Researcher: The target is a phage tail protein from Sphingomonadaceae, possibly a single domain of it.

Target sequence: MTDATTIDLRTVTLDTPVMRGEQTIASLQVRKPHGGELRGLSLSALLNLEYVALETLLTRVTIPPLIKQEVASLDPSDLIQLGSEIMDFLLPKAAKEALSPNG

Starting minibinder: DIDEAYRLFFELLRIVGRGFREDLTAEEFRRALRRIKRLQRRLNRVRADTPRDRKLVRAMKRIFRYAKWIVRAFIREAAAAEGEEGGEDDEDD

Predicted structure:
């Protein structure tokens, strides 16, 4: 069983590191959400880019896992970057190719 | 200029935010898609002068692509619910 050790991870370097007491988190990894982790989230809310749905999902898929207070304190540029990686995981490869130049 | 990119991104959020519930019609979604495409074309012309701003604009562009893909999925679902049946050519027997 190799899937647990070959995880597609996206590294995001934070413009504004998260402070956790004396620990500083300067970068995060984001993994693909599993279907169970989307539980309790409206697909419509995710598709409408609603902050609360994104906040919840970020607490589940970041490594190390962020807590809601930390997500709420993210610089807007960092929040946008993290959200883009999650959405990129959800977009099928064919859809990404179909959206190239005139998309 | 990064300020223009933010303005375009926030306009995308207004289009997709509270307006993309499953109770919209297919034509309403098609209209939204056309607006998103216009915003994306403008975003593609934005000049980003620093590595940080280029990274951010790249992230915004990904979100636009995702939004368009999703709106197309909503168009398909709404059209199906509204009777996308081939009613016009069912006269063939």
């Amino acid at each position: 069983m190799t899937d647990a050790t070959t995880i597609d991870l996206r590294t995001v370097t934070l413009d504004t590191p998260v402070m956790r007491g004396e620990q500083t988190i300067a970068s995060l990894q984001v993994r693909k959400p599993h279907g169970g982790e989307l539980r309790g989230l409206s697909l419509s809310a995710l598709l409408n880019l609603e902050y609360v749905a994104l906040e919840t999902l970020l607490t589940r898929v970041t490594i190390p896992p962020l807590i809601k207070q930390e997500v709420a304190s993210l610089d807007p540029s960092d929040l946008i970057q993290l959200g883009s990686e999650i959405m990129d995981f959800l977009l099928p490869k064919a859809a990404k190719e179909a959206l190239s130049p005139n998309g | 200029d990064i300020d223009e990119a933010y303005r375009l991104f926030f306009e995308l959020l207004r289009i997709v935010g509270r307006g993309f519930r499953e109770d919209l019609t297919a034509e309403e979604f098609r209209r939204a898609l056309r607006r998103i495409k216009r915003l994306q074309r403008r975003l593609n012309r934005v000049r980003a002068d620093t590595p940080r701003d280029r990274k951010l604009v790249r992230a915004m562009k990904r979100i636009f692509r995702y939004a368009k893909w999703i709106v197309r999925a909503f168009i398909r679902e709404a059209a199906a619910a509204e009777g996308e049946e081939g009613g016009e050519d069912d006269e063939d027997d």

All structures and binding outcomes here are computed, with no measured affinities behind them.

The first mutant is L56->Y, in the binder's third helix, where leucine rests against the target's S77 and I80. What happens?

Modeller: It is predicted to destabilize the complex. No reliable binding arrangement emerges, perhaps because the aromatic ring is too bulky for this spot.

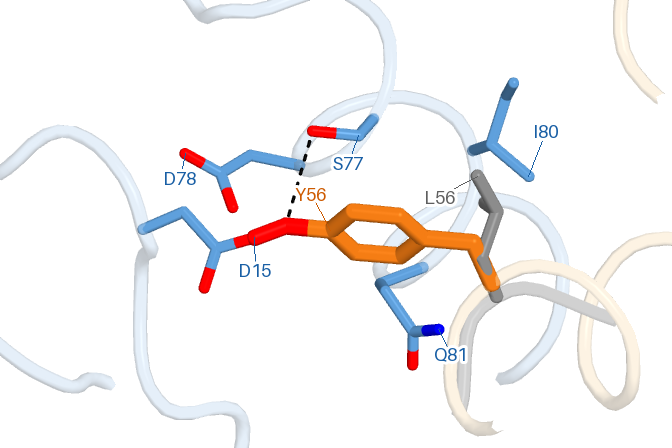
L56->Y beside target S77, I80 and Q81, with the old side chain gray, the new one orange and target residues blue. Each close-up shows one of several predicted models, with close polar atoms joined by dashes; the text goes by what most predictions agree on, which may be fewer bonds.

Researcher: What about R21->T? This binder loop arginine only grazes target S44.

Modeller: Computed binding is essentially unchanged. Threonine makes no lasting contact, and there was probably little to lose.

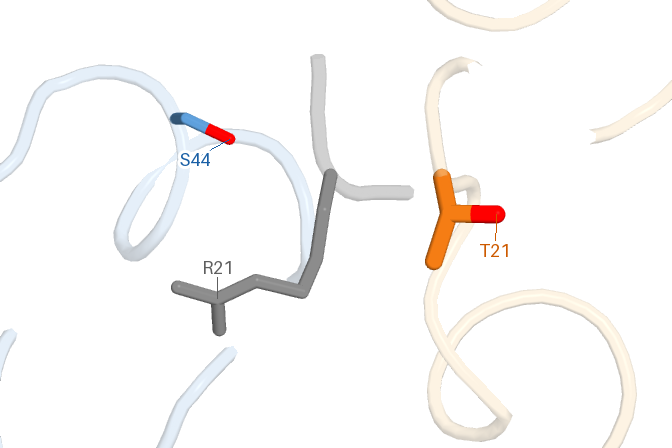
R21->T near target S44.

Researcher: And L56->E, replacing the leucine against target S77 and I80?

Modeller: That is expected to hurt badly. The binder has no dependable placement, plausibly because burying a charge against isoleucine is costly.

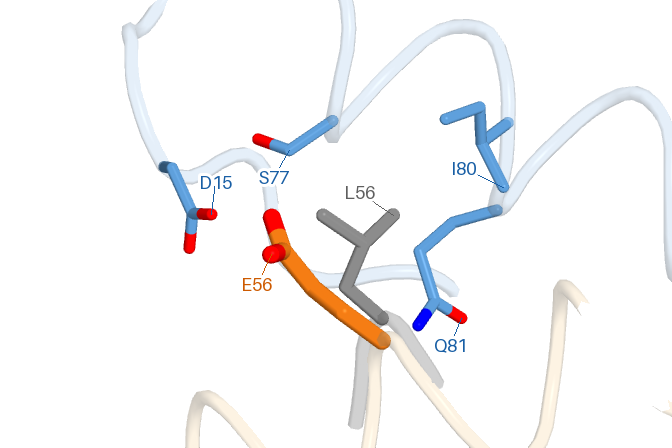
L56->E with target D15, S77, I80 and Q81.

Researcher: How does L56->V fare against the same two residues?

Modeller: It is computed to be neutral. Valine keeps both contacts, suggesting that a modest aliphatic side chain is enough. The starting design remains the baseline.

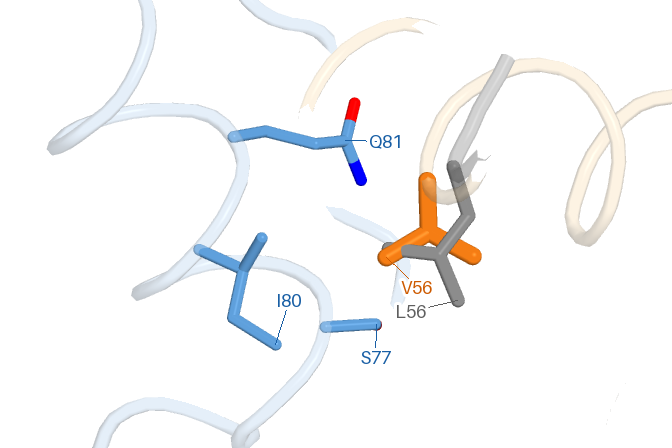
L56->V with target S77, I80 and Q81.

Researcher: R41->I is in the binder's second helix, where the arginine has no regular contact with the target.

Modeller: Predicted binding stays about level. Isoleucine also stays off the interface. Binder F20 picks up a contact with target L47, to no evident benefit.

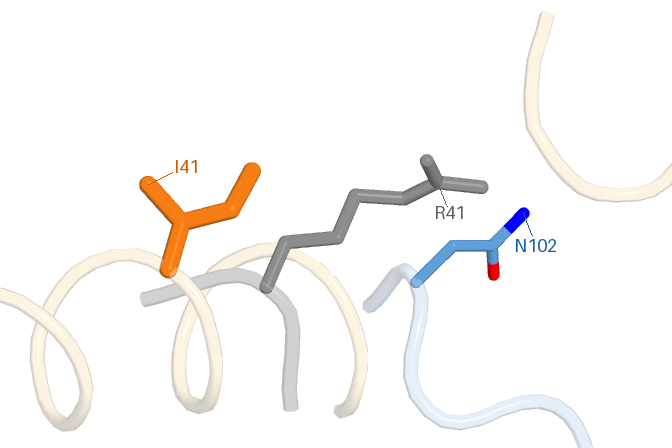
R41->I and target N102.

Researcher: What does I70->V do? This third-helix isoleucine leans on target L47.

Modeller: It is predicted to stabilize the complex, and becomes the baseline. Valine still touches L47. Losing a methyl group might ease the fit, but the contacts don't explain the gain.

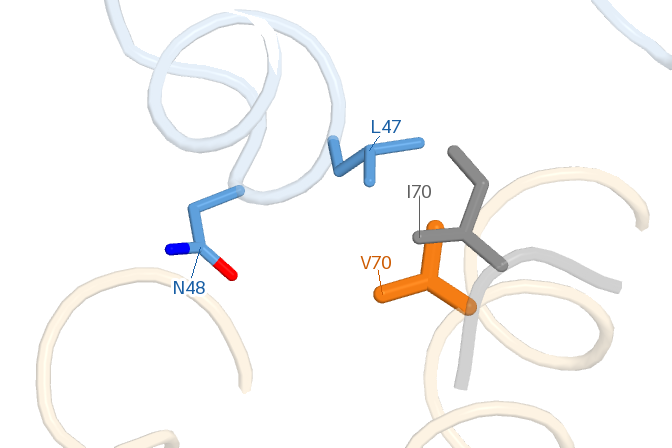
I70->V beside target L47 and N48.

Researcher: Then K55->R, also in the third helix? The lysine lies against target Q81, with a backbone hydrogen bond between them.

Modeller: Computed binding hardly moves, so lysine stays. Arginine keeps that bond and forms a salt bridge with target D15, while binder R52 gains a hydrogen bond to target S77. Extra polar contacts may only repay the cost of displacing water.

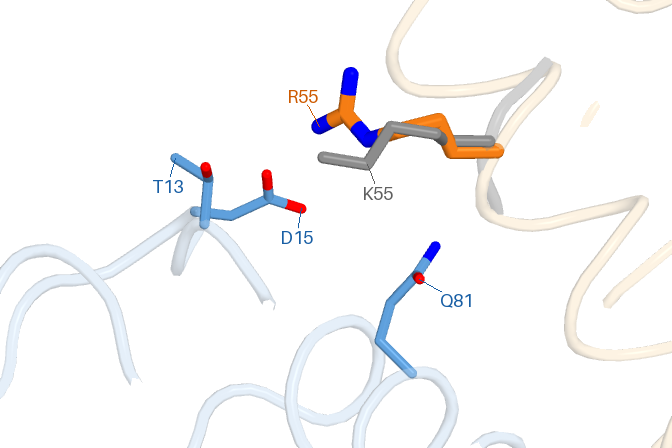
K55->R with target T13, D15 and Q81.

Researcher: How about R52->K? That third-helix arginine lies against target D15 and forms a salt bridge with it.

Modeller: It makes no appreciable predicted difference and is not adopted. Lysine only brushes D15, but a positive charge nearby may suffice.

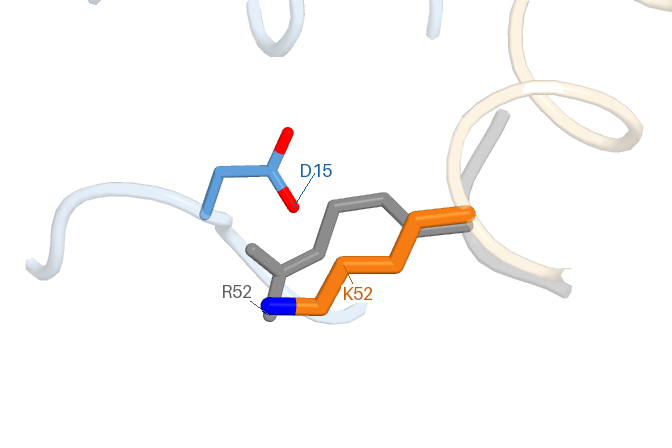
R52->K next to target D15.

Researcher: V16->S changes a valine in the binder's first helix that touches target N48 and L49.

Modeller: The complex is predicted to be about as stable, and valine stays. Serine scarcely reaches either residue, while binder K55 gains a salt bridge with target D15. Valine's packing seems dispensable, or its loss is offset.

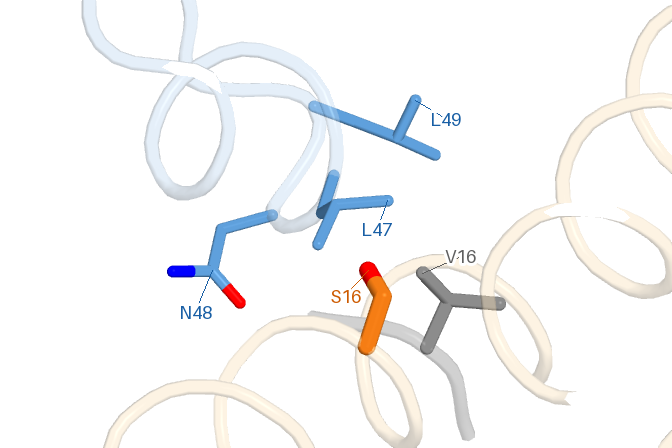
V16->S near target L47, N48 and L49.

Researcher: And A59->V? This alanine in the third helix sits against target Q81.

Modeller: Computed binding goes down sharply, with no trustworthy arrangement of the complex. The helix probably lies too close to the target to admit a branched side chain.

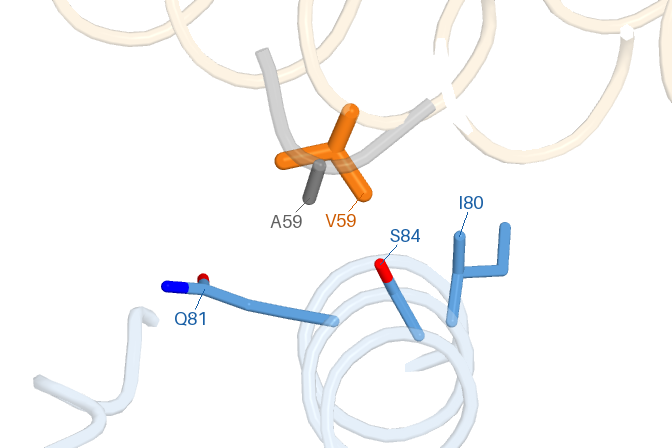
A59->V facing target I80, Q81 and S84.

Researcher: Farther along that helix, W69 covers target L47, L91, P92 and A95. What does W69->L give?

Modeller: It is computed to be unfavorable. Leucine keeps A95 and reaches target L99 but loses the other three, although binder Y66 now touches L91. The broad tryptophan ring likely spans this nonpolar patch better.

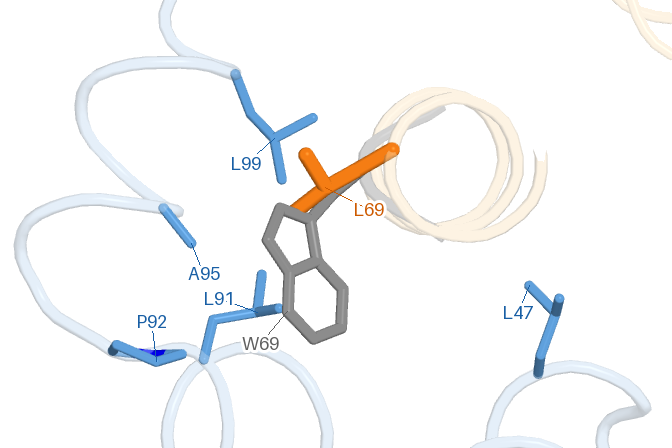
W69->L with target L47, L91, P92, A95 and L99.

Researcher: What about L13->Q in the first helix? The leucine touched target L49 at the start, but has no consistent contact in the baseline.

Modeller: This is expected to help, and joins I70->V in the baseline. Glutamine hydrogen-bonds to the backbone of target L47 and rests on N48. Binder F9 also gains contact with target L49, and binder A67 with L47. The amide may anchor the helix through a backbone group that leucine cannot bond to.

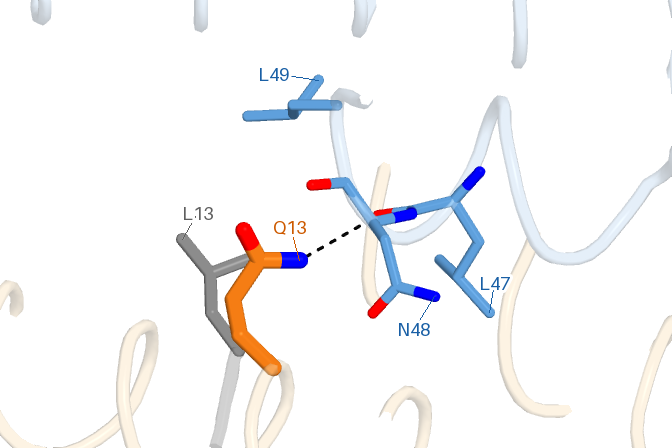
L13->Q beside target L47, N48 and L49.

Researcher: What does K55->R do on this baseline? Here the lysine hydrogen-bonds to target T13's backbone, forms a salt bridge with D15, and meets Q81 through packing and a backbone hydrogen bond.

Modeller: Computed binding goes up, and the change is kept. Arginine's only steady contact is packing on T13, so the contacts don't account for the gain. The same change was neutral before L13->Q, suggesting that its effect depends on the rest of the binder.

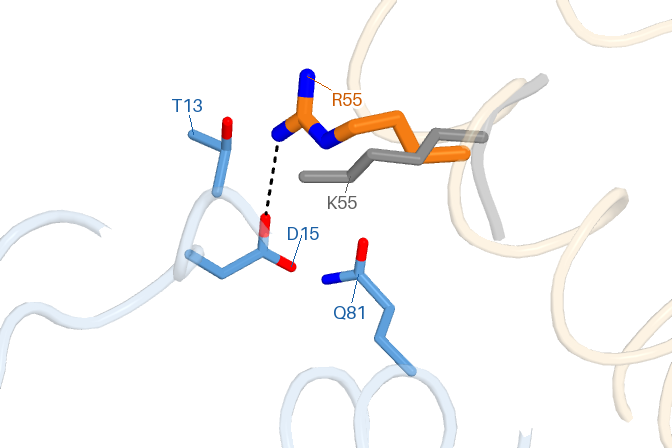
K55->R alongside target T13, D15 and Q81.

Researcher: Y66->N replaces a third-helix tyrosine that hydrogen-bonds to target L43's backbone and nestles against L47 and M87.

Modeller: It is predicted to destabilize the complex severely. Asparagine touches target M87 and L91 and hydrogen-bonds to D88, but loses L43 and L47. Other contacts shift too: binder Q13 bonds to the backbone of target N48 instead of L47, binder W69 leaves target L43, and binder R62 gives up target S84 while gaining a salt bridge with D88. New polar contacts apparently cannot replace a ring that fills nonpolar space and carries a hydroxyl to the backbone.

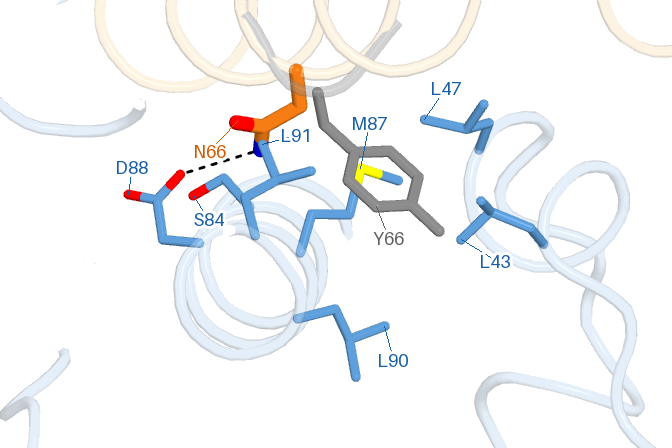
Y66->N among target L43, L47, M87, D88 and L91.

Researcher: And R52->L, at the arginine that packs and pairs with target D15?

Modeller: Computed binding goes down. Leucine still touches D15 but cannot form a salt bridge, and binder R55 loses its contact with target T13. Since lysine was tolerated earlier, the positive charge is probably what counts.

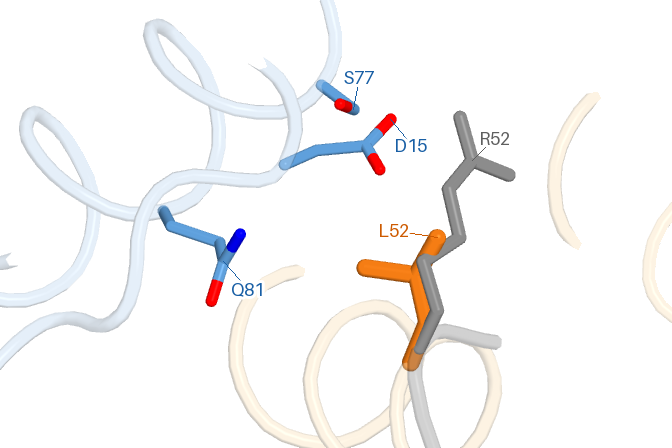
R52->L with target D15, S77 and Q81.

Researcher: How does A59->I fare? The alanine now contacts both target I80 and Q81.

Modeller: It is computed to be strongly unfavorable. As with valine, no credible bound arrangement appears, again pointing to a lack of room.

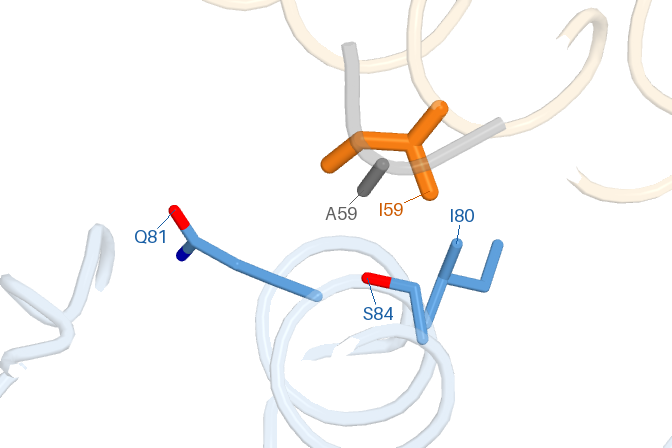
A59->I facing target I80, Q81 and S84.

Researcher: What about R62->K? This third-helix arginine lies on target S84 and D88 and forms a salt bridge with E85, close to the positive target R10.

Modeller: It is expected to help, and enters the baseline. Lysine keeps all those interactions, including the nearby like charge. Its smaller charged group may sit more easily beside R10, though the contacts don't show why.

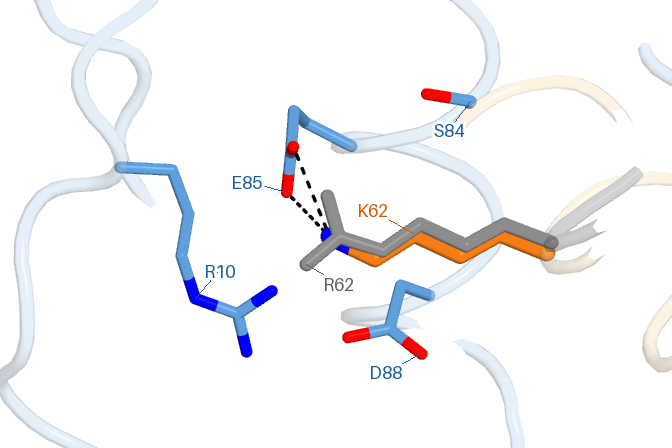
R62->K among target R10, S84, E85 and D88.

Researcher: Which design comes out best overall?

Modeller: The one carrying I70->V, L13->Q, K55->R and R62->K. Its predicted binding is far better than the starting design's, and its interface is modelled with confidence.

Final sequence: DIDEAYRLFFELQRIVGRGFREDLTAEEFRRALRRIKRLQRRLNRVRADTPRDRRLVRAMKKIFRYAKWVVRAFIREAAAAEGEEGGEDDEDD

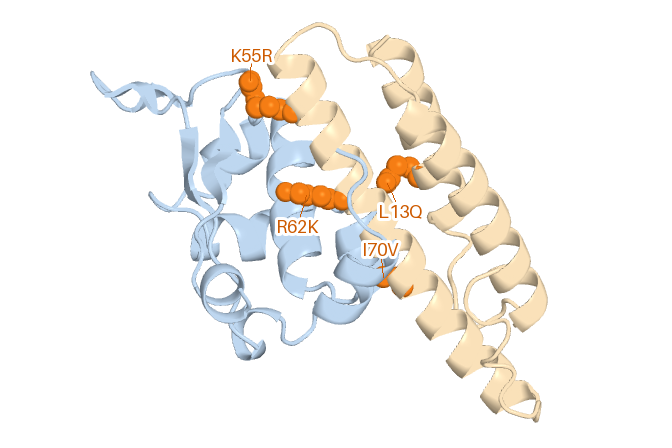
The final complex, with the target pale blue, the binder pale orange and side chains that differ from the start as orange spheres.

Researcher: So what does this target want from a binder?

Modeller: The predictions favor a closely fitting third helix with a nonpolar face. Binder position 56 suits leucine or valine against target S77 and I80, and position 59 suits alanine against I80 and Q81. Binder F9, M60 and I63 add packing, though they were not varied. The target's nonpolar patch around L43, L47, M87 and L91 favors aromatic rings at binder Y66 and W69, with the smaller valine at 70.

Around that core, the predictions favor glutamine at binder 13 to bond with target L47's backbone, a positive charge at 52 near target D15, and lysine at 62 beside target E85. Arginine at 55, which also pairs with D15 in the final model, is favored only in the later background. Binder positions 16, 21 and 41 tolerate the changes tried, without predicted gain.

The changes expected to hurt, and so to avoid, are a large ring or a negative charge at binder 56, branched side chains at 59, smaller replacements for the aromatics at 66 and 69, and loss of the positive charge at 52.